# Tuning a minibinder against a bacterial sugar fermentation stimulation protein homolog

The starting design is a 74-residue minibinder that lays an acidic loop and three helices against its target, a bacterial sugar fermentation stimulation protein homolog. All structures and binding effects here are computed, not measured, and may be mistaken.

Target sequence: MRIDQPLVEGKLVRRYKRFLTDVELPSGEVLVAHCPNTGSLLGCKEEGSPVWLRDTQDPKRKLRHSWQAVKVGETWVNVDTNLPNKVVAEALRDRRIPGLDGYDTVRTEVKYGTNSRIDVLLEDSAGALPPCYVEVKNTTLADGGVARFPDAVTTRGLKHLGELEQVVKDGARAVQFFFVSRGDVTSFEPAGDIDPDYTAGLVSAVKGGVEVVAWSTRVLPDALELDRPLEVRVDGNVVAPLA

Starting binder: VDEGADIDEEDDFSDEEDEKDLTLLIELLEEPLEGIAEGDADYVNYYSERQREDLRYFLRQARRRLREVRRRMQ

Co-folded model of the target and the binder:
Amino acid sequence: MRIDQPLVEGKLVRRYKRFLTDVELPSGEVLVAHCPNTGSLLGCKEEGSPVWLRDTQDPKRKLRHSWQAVKVGETWVNVDTNLPNKVVAEALRDRRIPGLDGYDTVRTEVKYGTNSRIDVLLEDSAGALPPCYVEVKNTTLADGGVARFPDAVTTRGLKHLGELEQVVKDGARAVQFFFVSRGDVTSFEPAGDIDPDYTAGLVSAVKGGVEVVAWSTRVLPDALELDRPLEVRVDGNVVAPLA
Amino acid sequence: VDEGADIDEEDDFSDEEDEKDLTLLIELLEEPLEGIAEGDADYVNYYSERQREDLRYFLRQARRRLREVRRRMQ
Repeated sequence: MRIDQPLVEGKLVRRYKRFLTDVELPSGEVLVAHCPNTGSLLGCKEEGSPVWLRDTQDPKRKLRHSWQAVKVGETWVNVDTNLPNKVVAEALRDRRIPGLDGYDTVRTEVKYGTNSRIDVLLEDSAGALPPCYVEVKNTTLADGGVARFPDAVTTRGLKHLGELEQVVKDGARAVQFFFVSRGDVTSFEPAGDIDPDYTAGLVSAVKGGVEVVAWSTRVLPDALELDRPLEVRVDGNVVAPLA
Repeated sequence: VDEGADIDEEDDFSDEEDEKDLTLLIELLEEPLEGIAEGDADYVNYYSERQREDLRYFLRQARRRLREVRRRMQ
């Protein structure tokens, strides 16, 4: 997916109040950028790290710049949680995700049930395939080439896993999609030491027939793109690829 | 909304710094919610319903924290 907003390079001074980011520009000027990521950003907020800001070019905004990426070691990591759904939807429309390439209709932010919303709904207009409900989670945490989710306790993420299990019980297909916003990983696992309840929920969801996929990404100056599928390990077992 | 961390828990700020930063944060959170309520396409199309829930949640937290900070400064 192309990113059309102009890139502004800087160094991270601090992320504070969850949504505020002080960034030092090459000029030595310090500006305040919006942080769109609501997570803890564990391992992704070290002072002095190179960062990419996006200039919204909107003079009405209180904060004109948004923090999009950070360099961790030799790797650029996407921190903008507004991008993953768009990247996944584009890839699905282009049929670039094996096991999900049989669908001709891609809808985003679809209401279902009483009070639920799914990130992506895949449909077959011929009616030969059941609908596929895709939940997308942005993932920035990695350790030793292993991507891990979540980076803090997520009661909302756990609730979403239960909703995906219900989708399977109702006769549809459900996918938990881990969007790994970095390219320096070869596998994914749940962060059982950070959120044991989420980890148990993911084990239950897989046993209940929820499919799980994780993809690494290429974080580029003008684009954010899916790179490759990752090995997914849940409860000590490698999860089967998408059917 | 992820419930893992409070707005302030990672940093040690003075009450004067907190007041300034929380005032900015409240304005930052109010802007998109006001644009959405007015039907401004730039905000309506950018923020998912989940992101709108997050904005409302953190706006309530920021307002509560600002009241606490101001009370300590009296």

The binder's opening loop and first helix sit against target Y16, K17 and F19, and that helix continues past target K62. The second helix meets target N82. From the third, binder R50 pairs with target D119 and E135, binder D54 pairs with target R156, and binder F58 rests on target R18, F19 and T38.

## I7M/E31D/R50A

What is the expected effect of I7M/E31D/R50A on binding? It should diminish sharply.

The variant cannot be placed reliably, so its contacts are unknown. Alanine cannot make binder R50's salt bridges to target D119 and E135, and the shorter D31 may not reach the backbone of target K62. Binder I7 was only grazing the target. The blame cannot be divided, and the starting design stays.

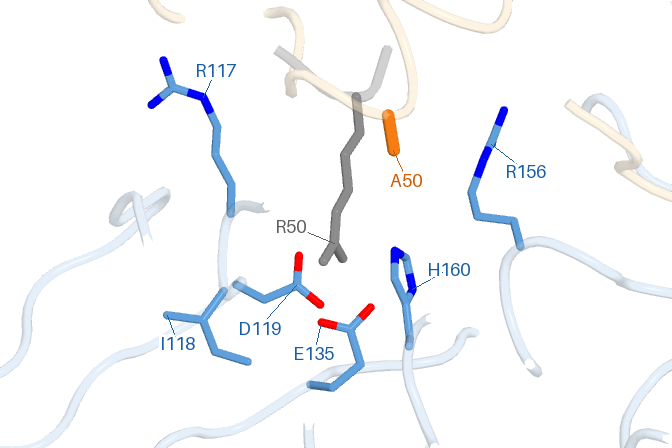
R50A near target D119 and E135, with the old side chain gray, the new one orange and target residues blue. Each close-up shows one of several predicted models, with close polar atoms joined by dashes; some don't hold up in repeat predictions, and the text doesn't count them.

## L24I/L25P/E53D

How does L24I/L25P/E53D affect the favorability of binding? It drops steeply in the prediction.

Again no dependable pose emerges. Binder L24 had rested on target L20 and K62, and binder L25 on target F19, while E53 had no steady partner. Proline inside the first helix is a plausible culprit because it interrupts backbone hydrogen bonding. These replacements are dropped.

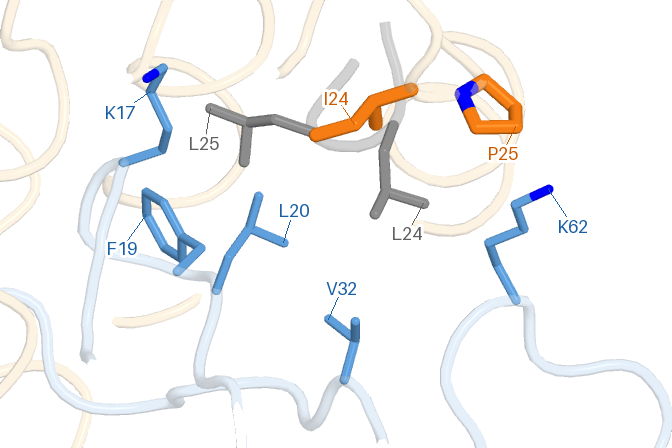
L24I/L25P laid onto the earlier pose, near target F19, L20 and K62.

## I7M/D11N/D54M

Any binding penalty from I7M/D11N/D54M? Yes, a penalty is predicted, so the starting design stays.

Binder I7 and D11 only brushed the target, whereas D54 formed a salt bridge with target R156 that neutral methionine cannot make. That loss may matter, though the variant's placement is too uncertain to tell.

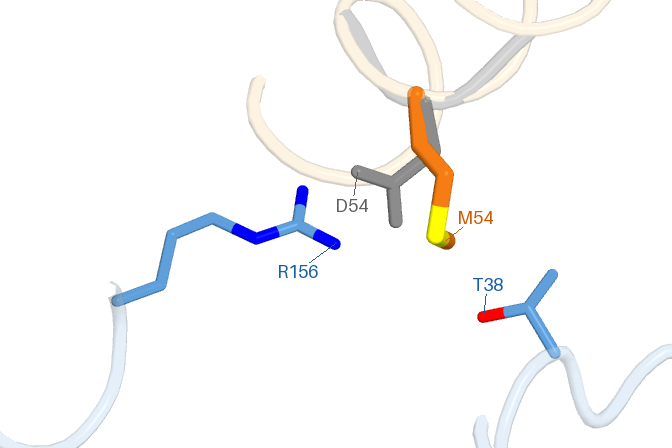
D54M beside target T38 and R156.

## I7S/L24Y/F58V

What should I7S/L24Y/F58V do to binding? It is expected to weaken it, and the set is discarded.

With no trustworthy pose, we can only infer why. Valine offers much less surface than binder F58 did to target R18, F19 and T38, while tyrosine may crowd the space binder L24 occupied.

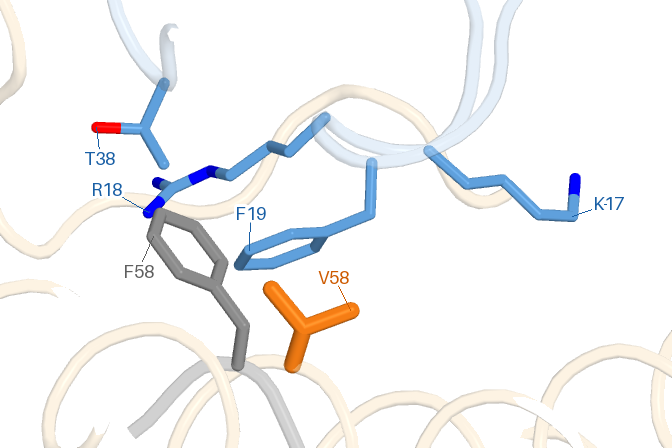
F58V beside target R18, F19 and T38.

## E49L

Does binding become more or less favorable with E49L? More favorable, by the prediction.

On the third helix, binder L49 keeps the contact with target R117 and adds packing and a backbone hydrogen bond to target E109. Removing a negative charge near that glutamate probably eases the approach. This becomes the best design so far.

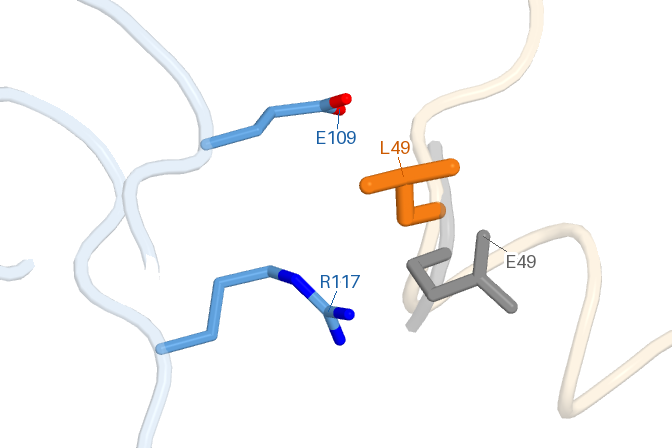
E49L beside target E109 and R117.

## E9W/D21H

Is there a binding cost to E9W/D21H? None; the computed result is a large bonus, and both replacements carry forward.

Binder position 9 trades a salt bridge with target R18 for packing and a backbone hydrogen bond to target K17. Binder H21 lies against target Y16 and K17, as aspartate did. Meanwhile, binder I7 and D8 lose their bonds to target R18 and K17, respectively. Histidine's ring may suit the neighboring tyrosine, but the contacts do not explain so large a gain.

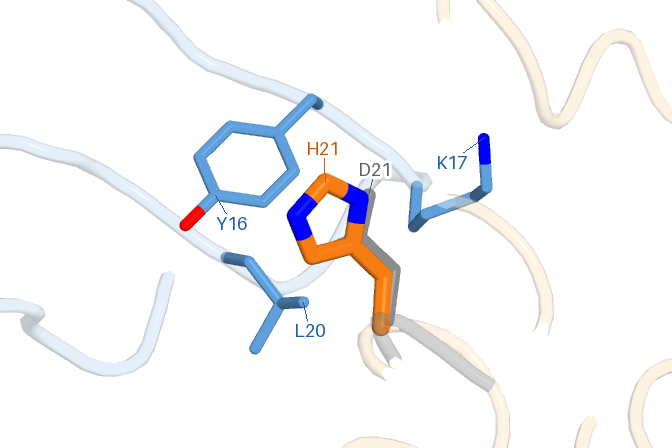
D21H beside target Y16, K17 and L20.

## D8N/E10G/L49E/R50E

How is D8N/E10G/L49E/R50E expected to change binding? It should diminish it, so none of these is kept.

Binder E50 gives up arginine's salt bridges to target D119 and E135, which probably repel it, and meets target R156 and H160 instead. Binder E49 loses its hold on target E109. In the loop, binder N8 gains a backbone hydrogen bond with target K17, while G10 stays peripheral.

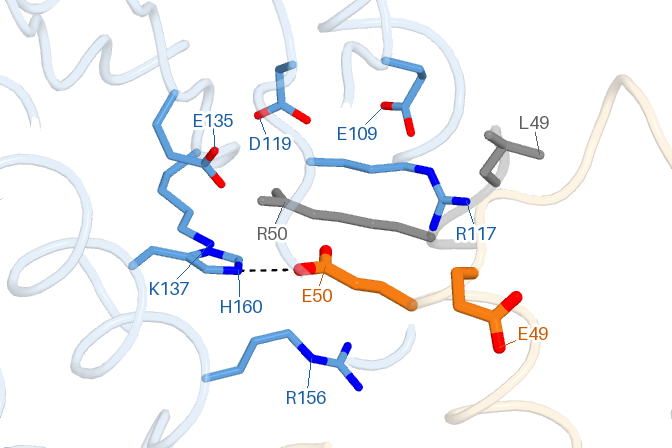
L49E/R50E among target E109, R117, D119, E135 and H160.

## E10D/F13D/R50M

Which way does E10D/F13D/R50M move the favorability of binding? The prediction is down, leaving the best design so far unchanged.

Binder M50 leans on target R156 and H160 but cannot pair with the acids. Binder D13 exchanges aromatic packing on target R14 and Y16 for a salt bridge to target K17. Either trade could hurt; binder D10 hardly engages.

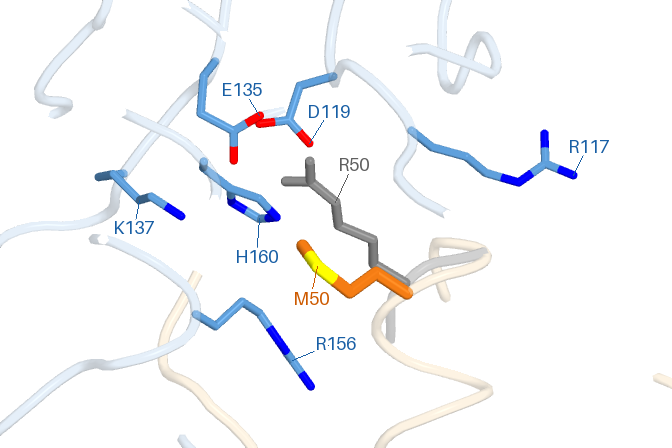
R50M among target D119, E135, R156 and H160.

## E31S/N45E/Y46Q/R50Y

Does E31S/N45E/Y46Q/R50Y carry a binding penalty? Yes, a predicted one, and the set is dropped.

Binder S31 lets go of target R61 and K62. The second-helix replacements lose hydrogen bonds to target D80, N82 and K86. Binder Y50 rests against target S116 and H160 without arginine's salt bridges. A new bridge from binder D40 to target K60 apparently cannot offset such widespread losses.

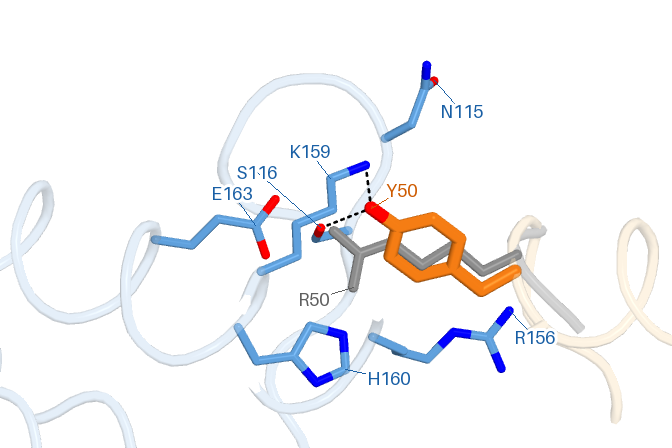
R50Y near target S116 and H160, with the old binder laid onto the new pose.

## E10D

What effect on binding should E10D have alone? Essentially none is expected.

Binder E10 only skimmed target K17, whereas D10 hydrogen-bonds to its backbone and touches target Y16. These added contacts bring no clear predicted benefit, so E10 stays.

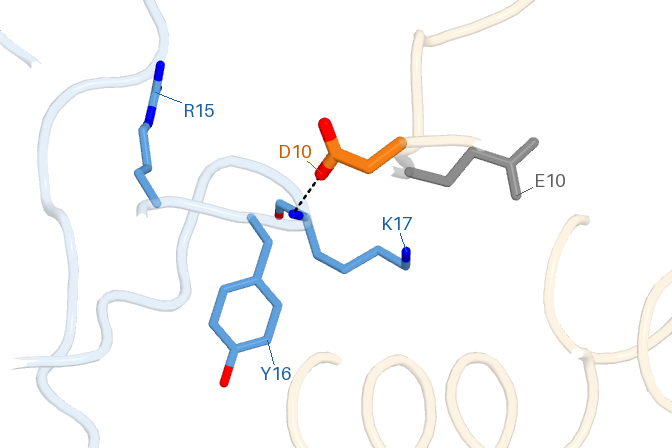
E10D beside target R15, Y16 and K17.

## D8E/E27Q/D42N/R50Q

How does the favorability of binding respond to D8E/E27Q/D42N/R50Q? As modelled, it is about the same, and the set is not adopted.

Binder Q50 loses the bridges to target D119 and E135, and binder Q27 the bridge to target K62; binder E8 remains marginal. D42N removes a like-charge encounter with target D58, which might compensate. Evidently R50 can be replaced without a net predicted cost in some company.

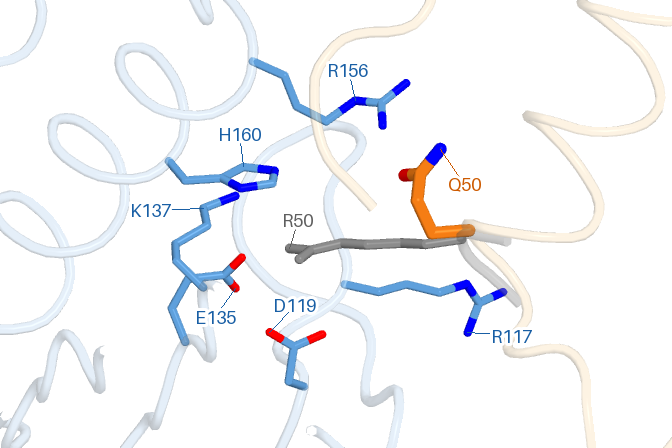
R50Q among target D119, E135 and R156.

## F13A/N45S/R50G

Any cost to binding from F13A/N45S/R50G? Yes, the prediction shows a penalty, so the best design so far stands.

All three side chains shrink. Binder A13 leaves target R14 and Y16, binder S45 loses the backbone hydrogen bond to target K86, and binder G50 has nothing to offer the target's acids. Glycine may also loosen the third helix.

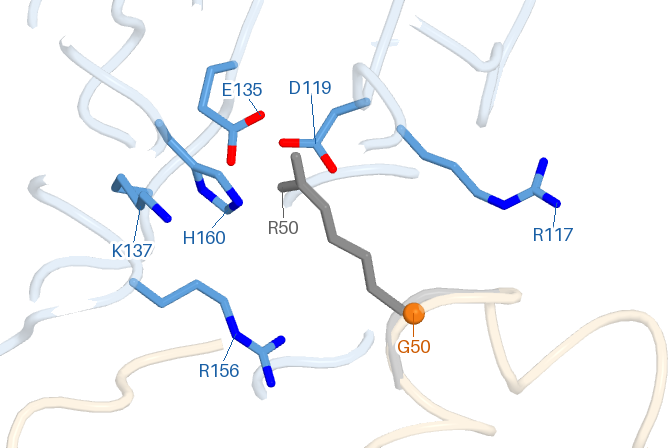
R50G near target R117, D119 and E135.

## D8N/W9E/E10G

What is D8N/W9E/E10G expected to do to binding? It should enhance it, giving a new best design so far.

Binder N8 hydrogen-bonds to target K17, and the restored E9 regains its salt bridge with target R18. Binder G10 has no steady partner but may let the loop settle, since binder I7 and D11 now rest on target K17 and Y16, respectively.

Tryptophan is dispensable here, hinting that H21 mattered in the earlier pair. D8N/E10G also appeared with L49E/R50E, which suggests the helix replacements contributed to that setback.

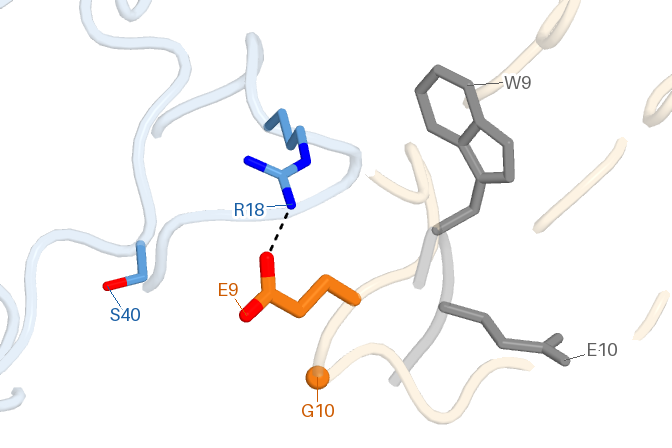
W9E/E10G near target R18 and S40, with the old binder laid onto the new pose.

## I7V/T23I/P32I/F58W

What happens to the favorability of binding with I7V/T23I/P32I/F58W? It is predicted to rise, and all four carry forward.

Binder W58 presents a larger ring to the same target residues, R18, F19 and T38, while binder V7 stays on target K17. The new isoleucines make little or no contact, though removing proline may steady the first helix. Elsewhere, binder L55 gains packing on target F19 as binder L28 loses it. No single replacement can claim the credit.

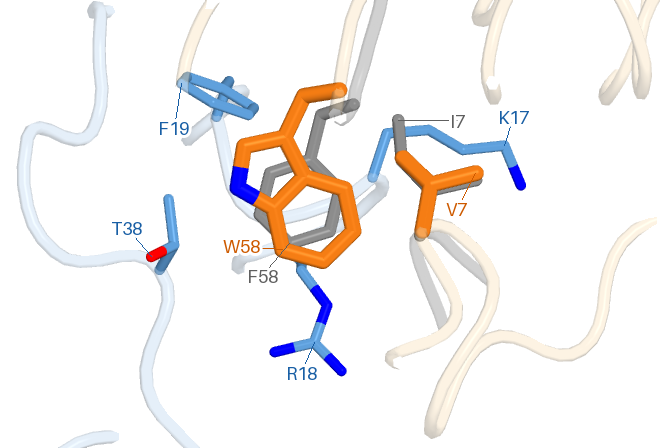
I7V/F58W beside target K17, R18, F19 and T38.

## N45D/L49K/R65E/E68K

Is binding penalized by N45D/L49K/R65E/E68K? No penalty is predicted, and no real bonus either, so the set is left out.

Binder D45 and K49 preserve the backbone hydrogen bonds to target K86 and E109, respectively. Lysine may suit that glutamate, but it also puts positive charge beside target R117. Binder positions 65 and 68 make no lasting target contact before or after.

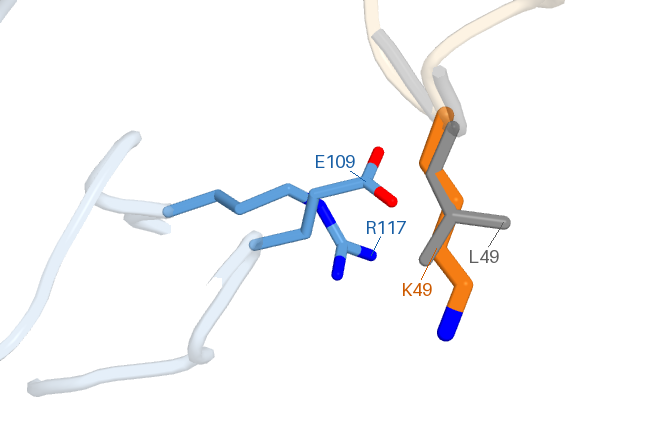
L49K beside target E109 and R117.

## The resulting design and what the target wants

The best design overall carries I7V/D8N/E10G/D21H/T23I/P32I/E49L/F58W. It has a confidently modelled interface and is predicted to bind far better than the start.

Final binder: VDEGADVNEGDDFSDEEDEKHLILLIELLEEILEGIAEGDADYVNYYSLRQREDLRYWLRQARRRLREVRRRMQ

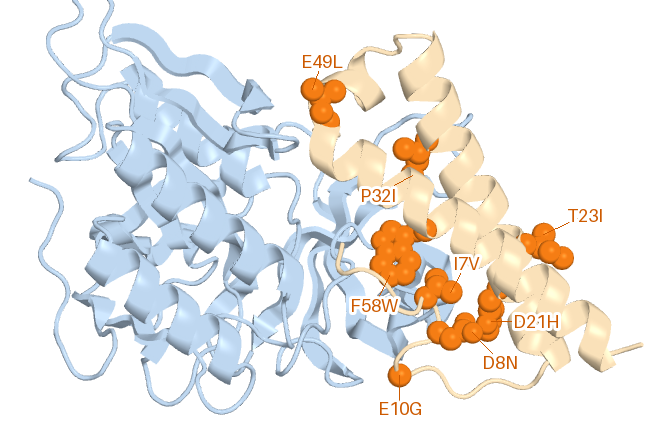
The final complex, with the target pale blue, the binder pale orange and side chains that differ from the start as orange spheres.

Around target Y16 to L20, the predictions favor rings and hydrophobic side chains: binder F13, H21, L24, L25 and a large aromatic at 58. They also favor polar and acidic partners for target K17 and R18, supplied by binder N8, E9, D11 and D18.

On the binder's third helix, leucine is preferred over glutamate at 49, the only gain traced to a single replacement. Arginine at 50 suits target D119 and E135, although glutamine is tolerated in one combination, and an acid at binder 54 complements target R156. Binder E31 and Y46 extend the interface with packing and hydrogen bonds.

The predictions argue against acids at binder 49 and 50, proline within the first helix, and smaller side chains in place of the aromatics at 13, 46 and 58. Most of those warnings come from grouped replacements, so each is a lead to test on its own.